# Fitting an antibody to a MarR family regulator

A protein surface that mixes acidic and aliphatic side chains poses a double problem: a binder must cover the greasy groups without stranding the polar ones away from water. The site considered here, two helical stretches and their connecting loop, belongs to a MarR family DNA-binding transcriptional regulator from Cytophagales. Every structure and binding effect described below is computed, not measured.

Target sequence: MPKEEFNPLALKEQICFPIYATSRLITRLYQPLLDEIGLTYTQYLVMMVLWENDNQKVTEIGNRLFLNTNTLTPLLNKLIQKKLISKQRDESDERAFIVTLSEEGKAMKTSAECIPEKLAQSVDIPLEEVALVKSAMWKFLNSVRD

Starting antibody Fv: VH: QVQLQESGPGLVKPSETLSLTCTVSGFSPSTSAVHWVRQAPGKGLEWLGVIIGAEFTYYNTPFTSRLTISVDTSKNQFSLKLSSVTAADTAVYYCARSNSGAMNHWGQGTLVTVSS VL: EIVLTQSPDFQSVTPKEKVTITCRASQSVFKKLHWYQQKPDQSPKLLIKHATESASGIPSRFSGSGSGTDFTLTINSLEAEDAATYYCQQTGGIKFTFGQGTKLEIK

This is the structural model for those sequences.
């Protein structure tokens, strides 16, 4: 009896499954850290975009995060409910909405600055290897978004 | 044979920018991690930052506003720039290559004195 | 920030004796802890990587142990050439840190 035949449908042969599984597991690692500031991972991503550049259009935030408006709107509503951001119609373009950090949202940046370090401490992988994976993943993202 | 060599001016005036070069051979900048570490006279080692894969930089917290680490892969040269220096920045500066976090190759170091 | 505290700061040691240097991390770093030797006027030299693995060309009298928060460098049968300052270093997070150093002298 042959001991093994190549199975193109075997889970261990799939390149995409490790990507999917890693995304889910990393999100779980974030959760106890983010609970301390009251955010989900996707809410945290929105805040990071705004901490880089405040006063952005909803569509600009969506483009940065690879999220469409239908997915982004509930996230923004939750952040508004938490009083971390506001959303207002652009006076110069009535079809556009501008998202702005509140004073509480701005102040939270300082509380969040430790999170990347603590996440890195939760994973037994050298930073050098993580950085190489990051480079490969961005190449993949750029090739598929067009 | 991995080699690293720091170079730059040994004297820098206060408030100016400290600028150093690390010339490397025996490894590819695009697949490696190169760190900058300094040691004030009579003191311990202080990690400044790293550039990984010629692309990603990470800095120690006190230096995030003053420190720039970069690379010119065509010249096999890493650069350190530290702005607004004071006497507290007087130290021997090292560049080092790491493998999985362990700094297994170090340059000879270069003393930089910050003085009027 | 992960703080590394070495003990002792200084030790005067007789040749042929066993020397133990400890390094305590303020948070777990798994096995991402490395040991360096620095002789006067020289660059640091990697001794032990990943807590327990000898670097290339390191004499067998040097060994490392530990994981998590408590780490030990052991020099079994000290040689005169081992007079140096020893540093632990962690790479468990994005920011790397060194211990304050342990100076060994021969007496």

The prefixes H: and L: mark the antibody's heavy and light chains, each numbered sequentially, and unprefixed residues belong to the target. Each design is compared with its parent, the best design so far.

## 1. H:N99F

The predicted effect of H:N99F, in CDR-H3, is reduced target engagement. Neither the starting antibody nor this aromatic variant can be placed reliably on the target, so contacts cannot explain the difference. The parent stays.

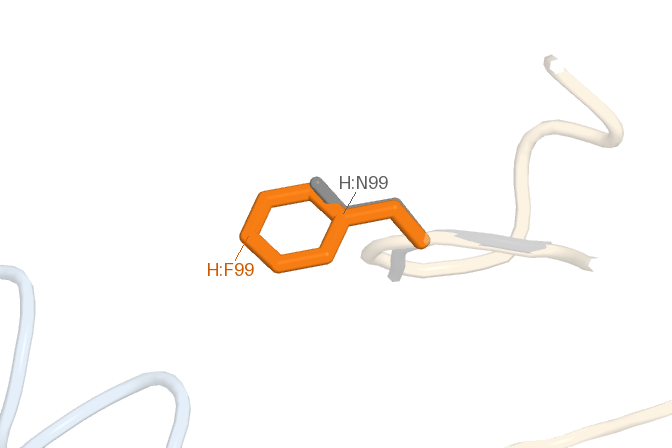
H:N99F with the old binder overlaid on the new pose, the old side chain gray and the new orange; target residues, blue in close-ups, are too distant to appear here. The close-ups each come from a single predicted structure, whose polar contacts are dashed; the description keeps to bonds found in a majority of the models.

## 2. L:G92N

Introducing L:G92N into CDR-L3 greatly raises predicted affinity. The antibody now adopts a well-defined pose, with L:Asn92 resting against Gln121 and hydrogen-bonding to its backbone. The short amide plausibly supplies an anchor that glycine cannot. This design becomes the parent.

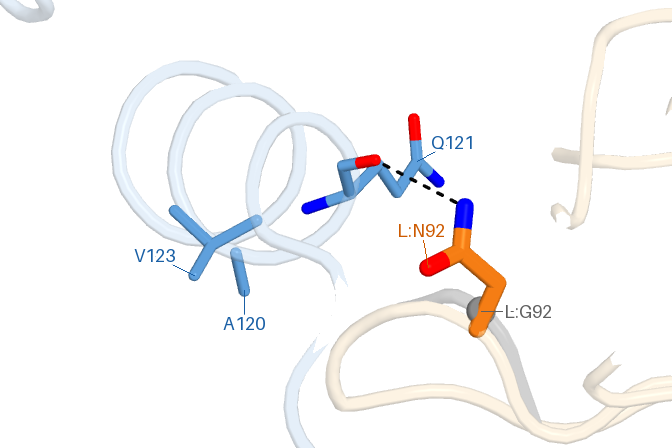
L:G92N beside Ala120, Gln121 and Val123.

## 3. L:N92R

The L:N92R variant's modelled grip is far looser than before. The asparagine that bonded to Gln121 is gone, and no dependable pose remains. Arginine can also donate hydrogen bonds, but may be too long for this spot. L:Asn92 is kept.

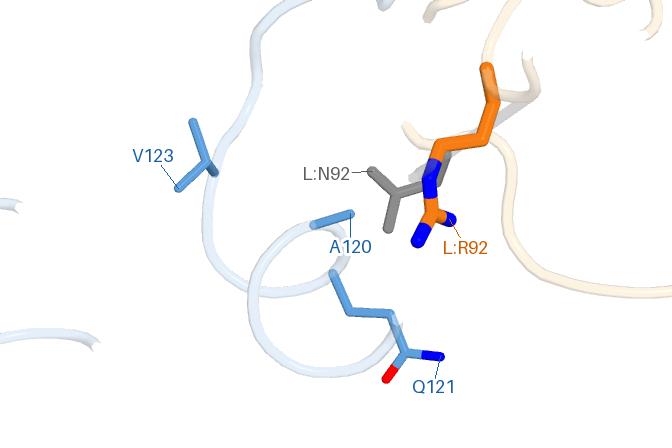
L:N92R with Ala120, Gln121 and Val123.

## 4. H:F56I and H:G101S

Together, H:F56I and H:G101S reduce predicted engagement. In CDR-H2, H:Phe56 covers Ala131, Lys134 and Ser135, whereas isoleucine reaches only Ala131. In CDR-H3, H:Ser101 keeps glycine's backbone hydrogen bond to Glu128 and adds another through its hydroxyl. The lost packing may outweigh that gain, though the effects are not separated. Neither substitution is kept.

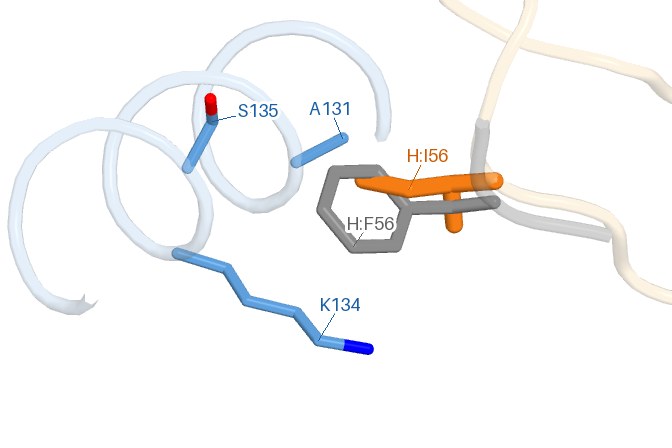
H:F56I near Ala131, Lys134 and Ser135.

## 5. H:N99D and L:K95P

Introducing H:N99D and L:K95P sharply lowers computed affinity. In the parent, H:Asn99 only grazes Glu128, while L:Lys95 of CDR-L3 lies against Glu117; the variant's placement is uncertain. Aspartate could repel Glu128, and proline removes a positive charge while constraining the loop. Either could be responsible, and both are dropped.

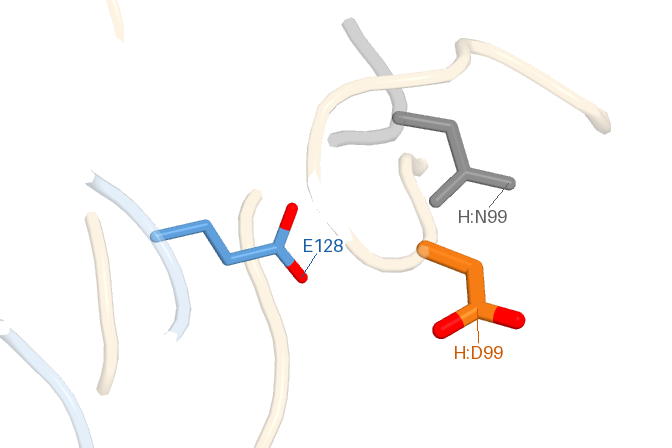
H:N99D beside Glu128.

## 6. L:K32H and L:G93A

With L:K32H and L:G93A, the predicted grip is much looser, and no clear pose emerges. The parent's L:Lys32, in CDR-L1, hydrogen-bonds to the backbone of Val123 and Ile125 and lies along Asp124 and Ile125. Histidine, shorter and mostly neutral, may not reproduce this. L:Gly93 skims Glu117, Ala120, Gln121 and Leu127, where even a methyl group might crowd. The parent stands.

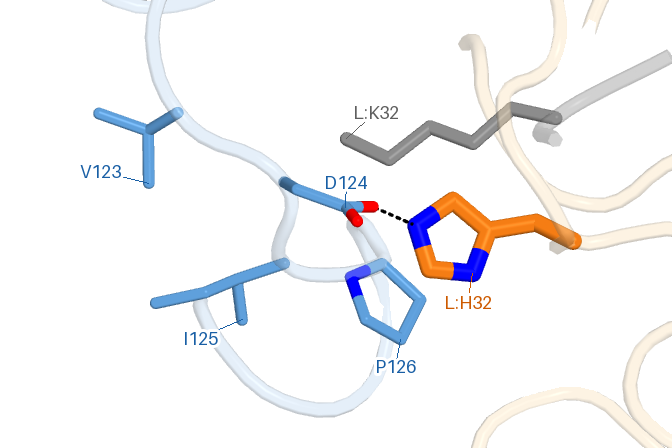
L:K32H with Val123, Asp124, Ile125 and Pro126.

## 7. L:I94Y

Computed engagement with L:I94Y is comparable to the parent's. Tyrosine keeps this CDR-L3 position against Glu117 and Leu127 and extends to Pro116 and Ala120, but its backbone no longer hydrogen-bonds to Glu117. Gain and loss may cancel, and the substitution is not adopted.

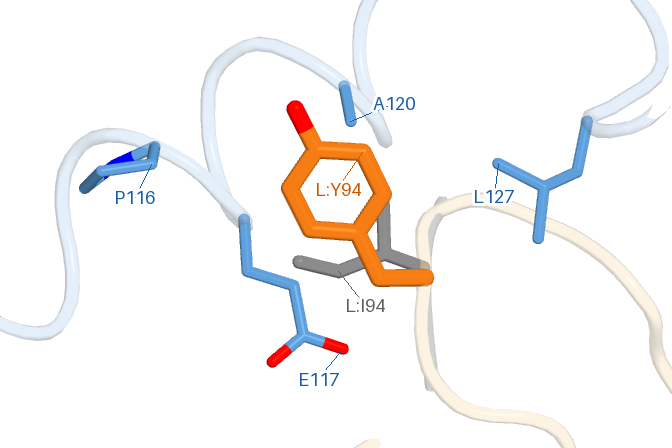
L:I94Y among Pro116, Glu117, Ala120 and Leu127.

## 8. L:F30N and L:N92Y

Introducing L:F30N and L:N92Y greatly lowers predicted affinity and leaves the pose unresolved. The pair removes both the CDR-L1 ring that covers Ser122, Val123 and Asp124 and the amide that bonds to Gln121. Losing L:Asn92 might suffice, as design 3 suggests, so the cost at L:30 is unknown. Neither is retained.

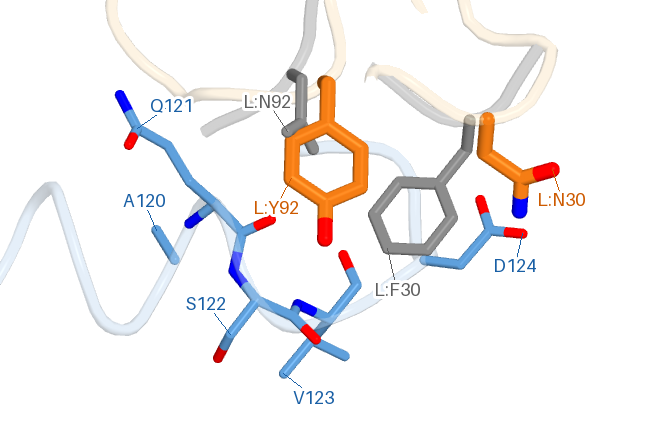
L:F30N and L:N92Y overlaid on the parent's pose, with Ala120 through Asp124.

## 9. L:F96M

The L:F96M variant's grip is predicted to be far looser. L:Phe96, in CDR-L3, presses against Leu127; with methionine, the antibody finds no convincing placement. Both are hydrophobic, so the ring's shape and rigidity probably matter. Phenylalanine stays.

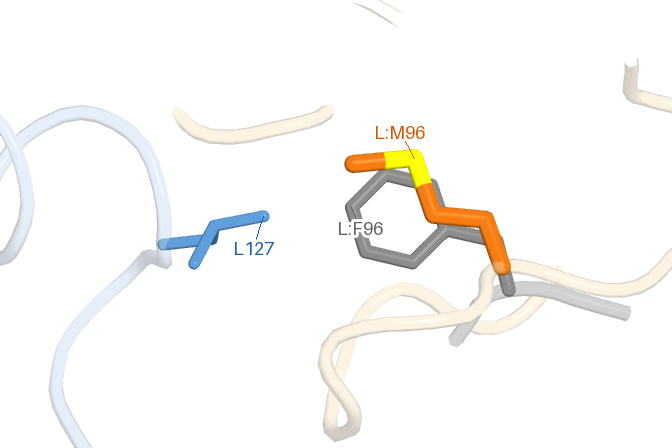
L:F96M next to Leu127.

## 10. H:G53L

The modelled effect of H:G53L is improved engagement. Glycine at this CDR-H2 position makes no lasting contact, whereas leucine reaches Ala131 and Leu132. Burying this nonpolar patch of helix likely more than repays the contact that L:Ile94 loses with Leu127. This design becomes the parent.

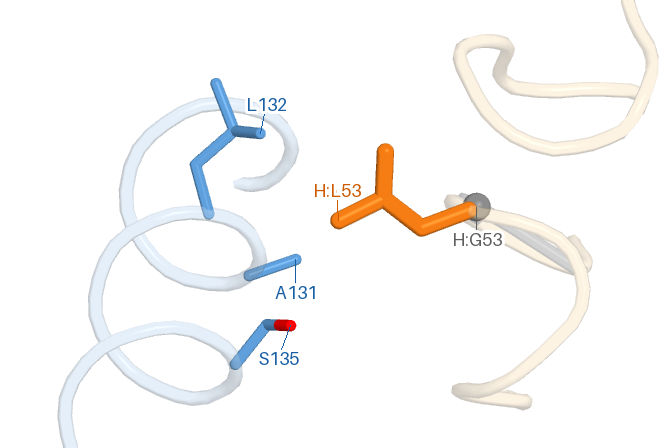
H:G53L with Ala131, Leu132 and Ser135.

## 11. H:S100E

Introducing H:S100E into CDR-H3 leaves predicted affinity about the same. Like serine, glutamate touches Pro126 and hydrogen-bonds through its own backbone to Glu128. It also brings negative charge close to Glu129, apparently at little net cost. The parent is unchanged.

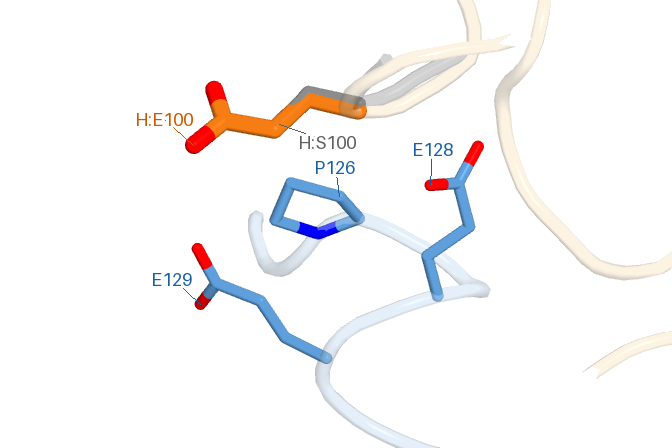
H:S100E beside Pro126, Glu128 and Glu129.

## 12. H:S100L and L:I94Q

With H:S100L and L:I94Q, the computed grip is tighter than before. H:Leu100 preserves serine's contacts and adds packing against Glu129, a reminder that charged residues also offer carbon surface. L:Gln94 trades isoleucine's packing against Glu117 for contact with Ala120, and its backbone hydrogen-bonds to Glu117. Either substitution could drive the gain, and both pass into the new parent.

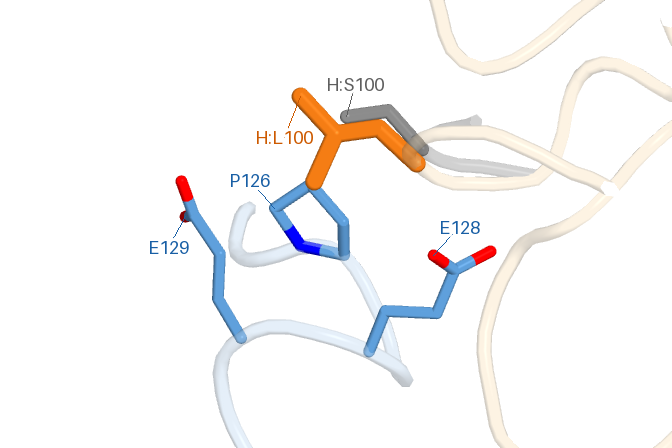
H:S100L beside Pro126, Glu128 and Glu129.

## 13. H:Y58I

Predicted engagement falls with H:Y58I in CDR-H2. Isoleucine still meets Leu127 but cannot make tyrosine's hydrogen bond to Lys134, and H:Ile52 loses contact with Glu128. Tyrosine seems to suit this mixed surface by pairing a ring with a hydroxyl, and it is retained.

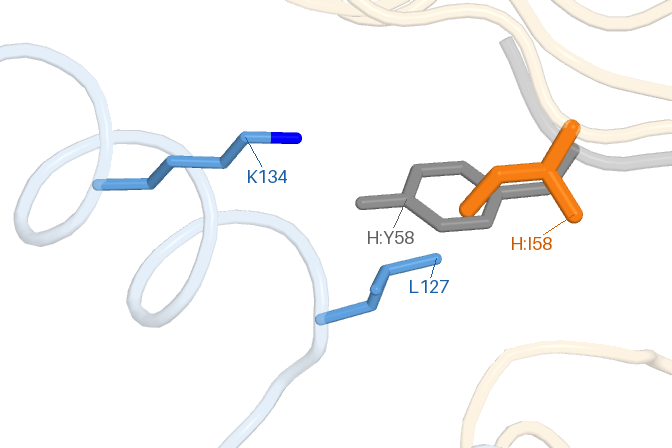
H:Y58I with Leu127 and Lys134.

## 14. L:F96L

Introducing L:F96L lowers expected affinity. Unlike phenylalanine, leucine makes no consistent contact with Leu127. Together with the methionine result, this suggests that the position needs the ring's reach and bulk. The parent stays.

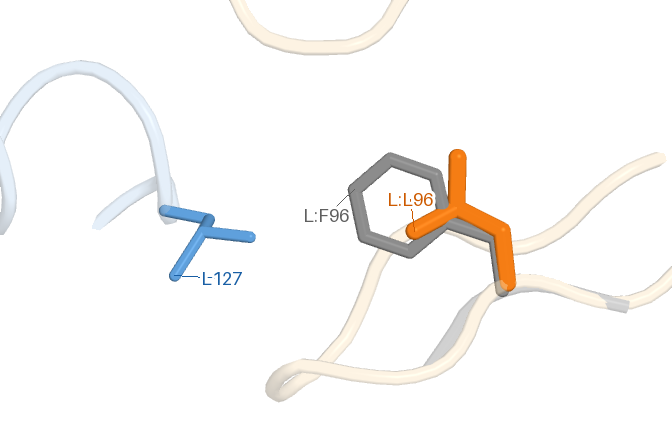
L:F96L next to Leu127.

## 15. L:F30R and L:K32R

The variant carrying L:F30R and L:K32R has a looser predicted grip. Both arginines form salt bridges with Asp124. L:Arg30 bonds to the Gln121 backbone but gives up packing against Ser122 and Val123. L:Arg32 reaches Pro126 and bonds to the backbone of Asp124 instead of Val123 and Ile125. L:Asn92 also loses its packing against Gln121. The new charge pairs, which must compete with water, apparently do not repay these losses, and neither substitution is kept.

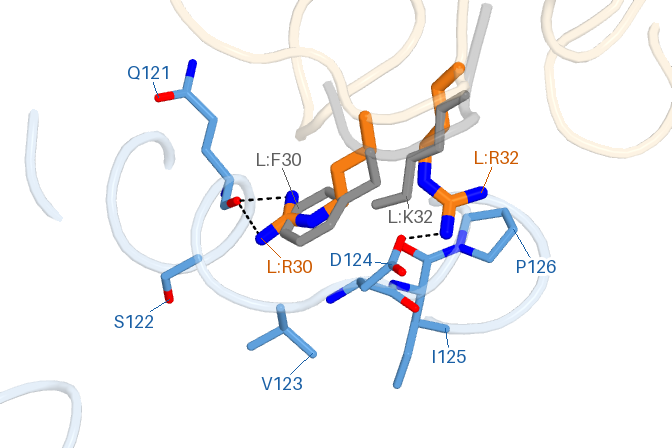
L:F30R and L:K32R along Gln121 through Pro126.

## What this target wants

The best design is design 12, which carries L:G92N, H:G53L, H:S100L and L:I94Q. It has a confidently modelled interface and is predicted to bind far better than the start.

Final sequence: VH: QVQLQESGPGLVKPSETLSLTCTVSGFSPSTSAVHWVRQAPGKGLEWLGVIILAEFTYYNTPFTSRLTISVDTSKNQFSLKLSSVTAADTAVYYCARSNLGAMNHWGQGTLVTVSS VL: EIVLTQSPDFQSVTPKEKVTITCRASQSVFKKLHWYQQKPDQSPKLLIKHATESASGIPSRFSGSGSGTDFTLTINSLEAEDAATYYCQQTNGQKFTFGQGTKLEIK

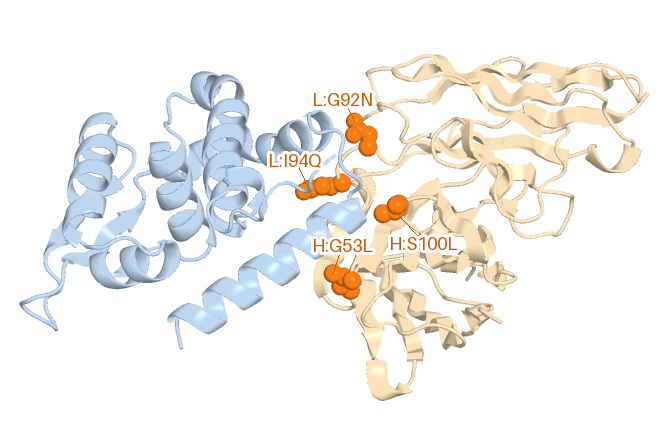
The final complex, with the target pale blue, the antibody pale orange and side chains that differ from the start as orange spheres.

On the light chain, the predictions favor a compact amide, L:Asn92, at the Gln121 backbone and an aromatic ring, L:Phe96, against Leu127. They also support keeping L:Phe30 over the target's loop and L:Lys32 bonded to its backbone, although these are only tested in paired substitutions. Position L:94 appears more permissive.

On the heavy chain, they favor a nonpolar CDR-H2 face against the helix, with H:Leu53 and probably H:Phe56 around Ala131, and H:Tyr58 spanning Leu127 and Lys134. Glu128 finds polar partners in H:Ser98 and the backbones of H:Leu100 and H:Gly101, while the side chain at H:100 can vary.

The predictions argue against glycine or a long side chain at L:92, against swapping interface rings for nonaromatic hydrophobes, and against buying salt bridges at the expense of existing packing and backbone hydrogen bonds.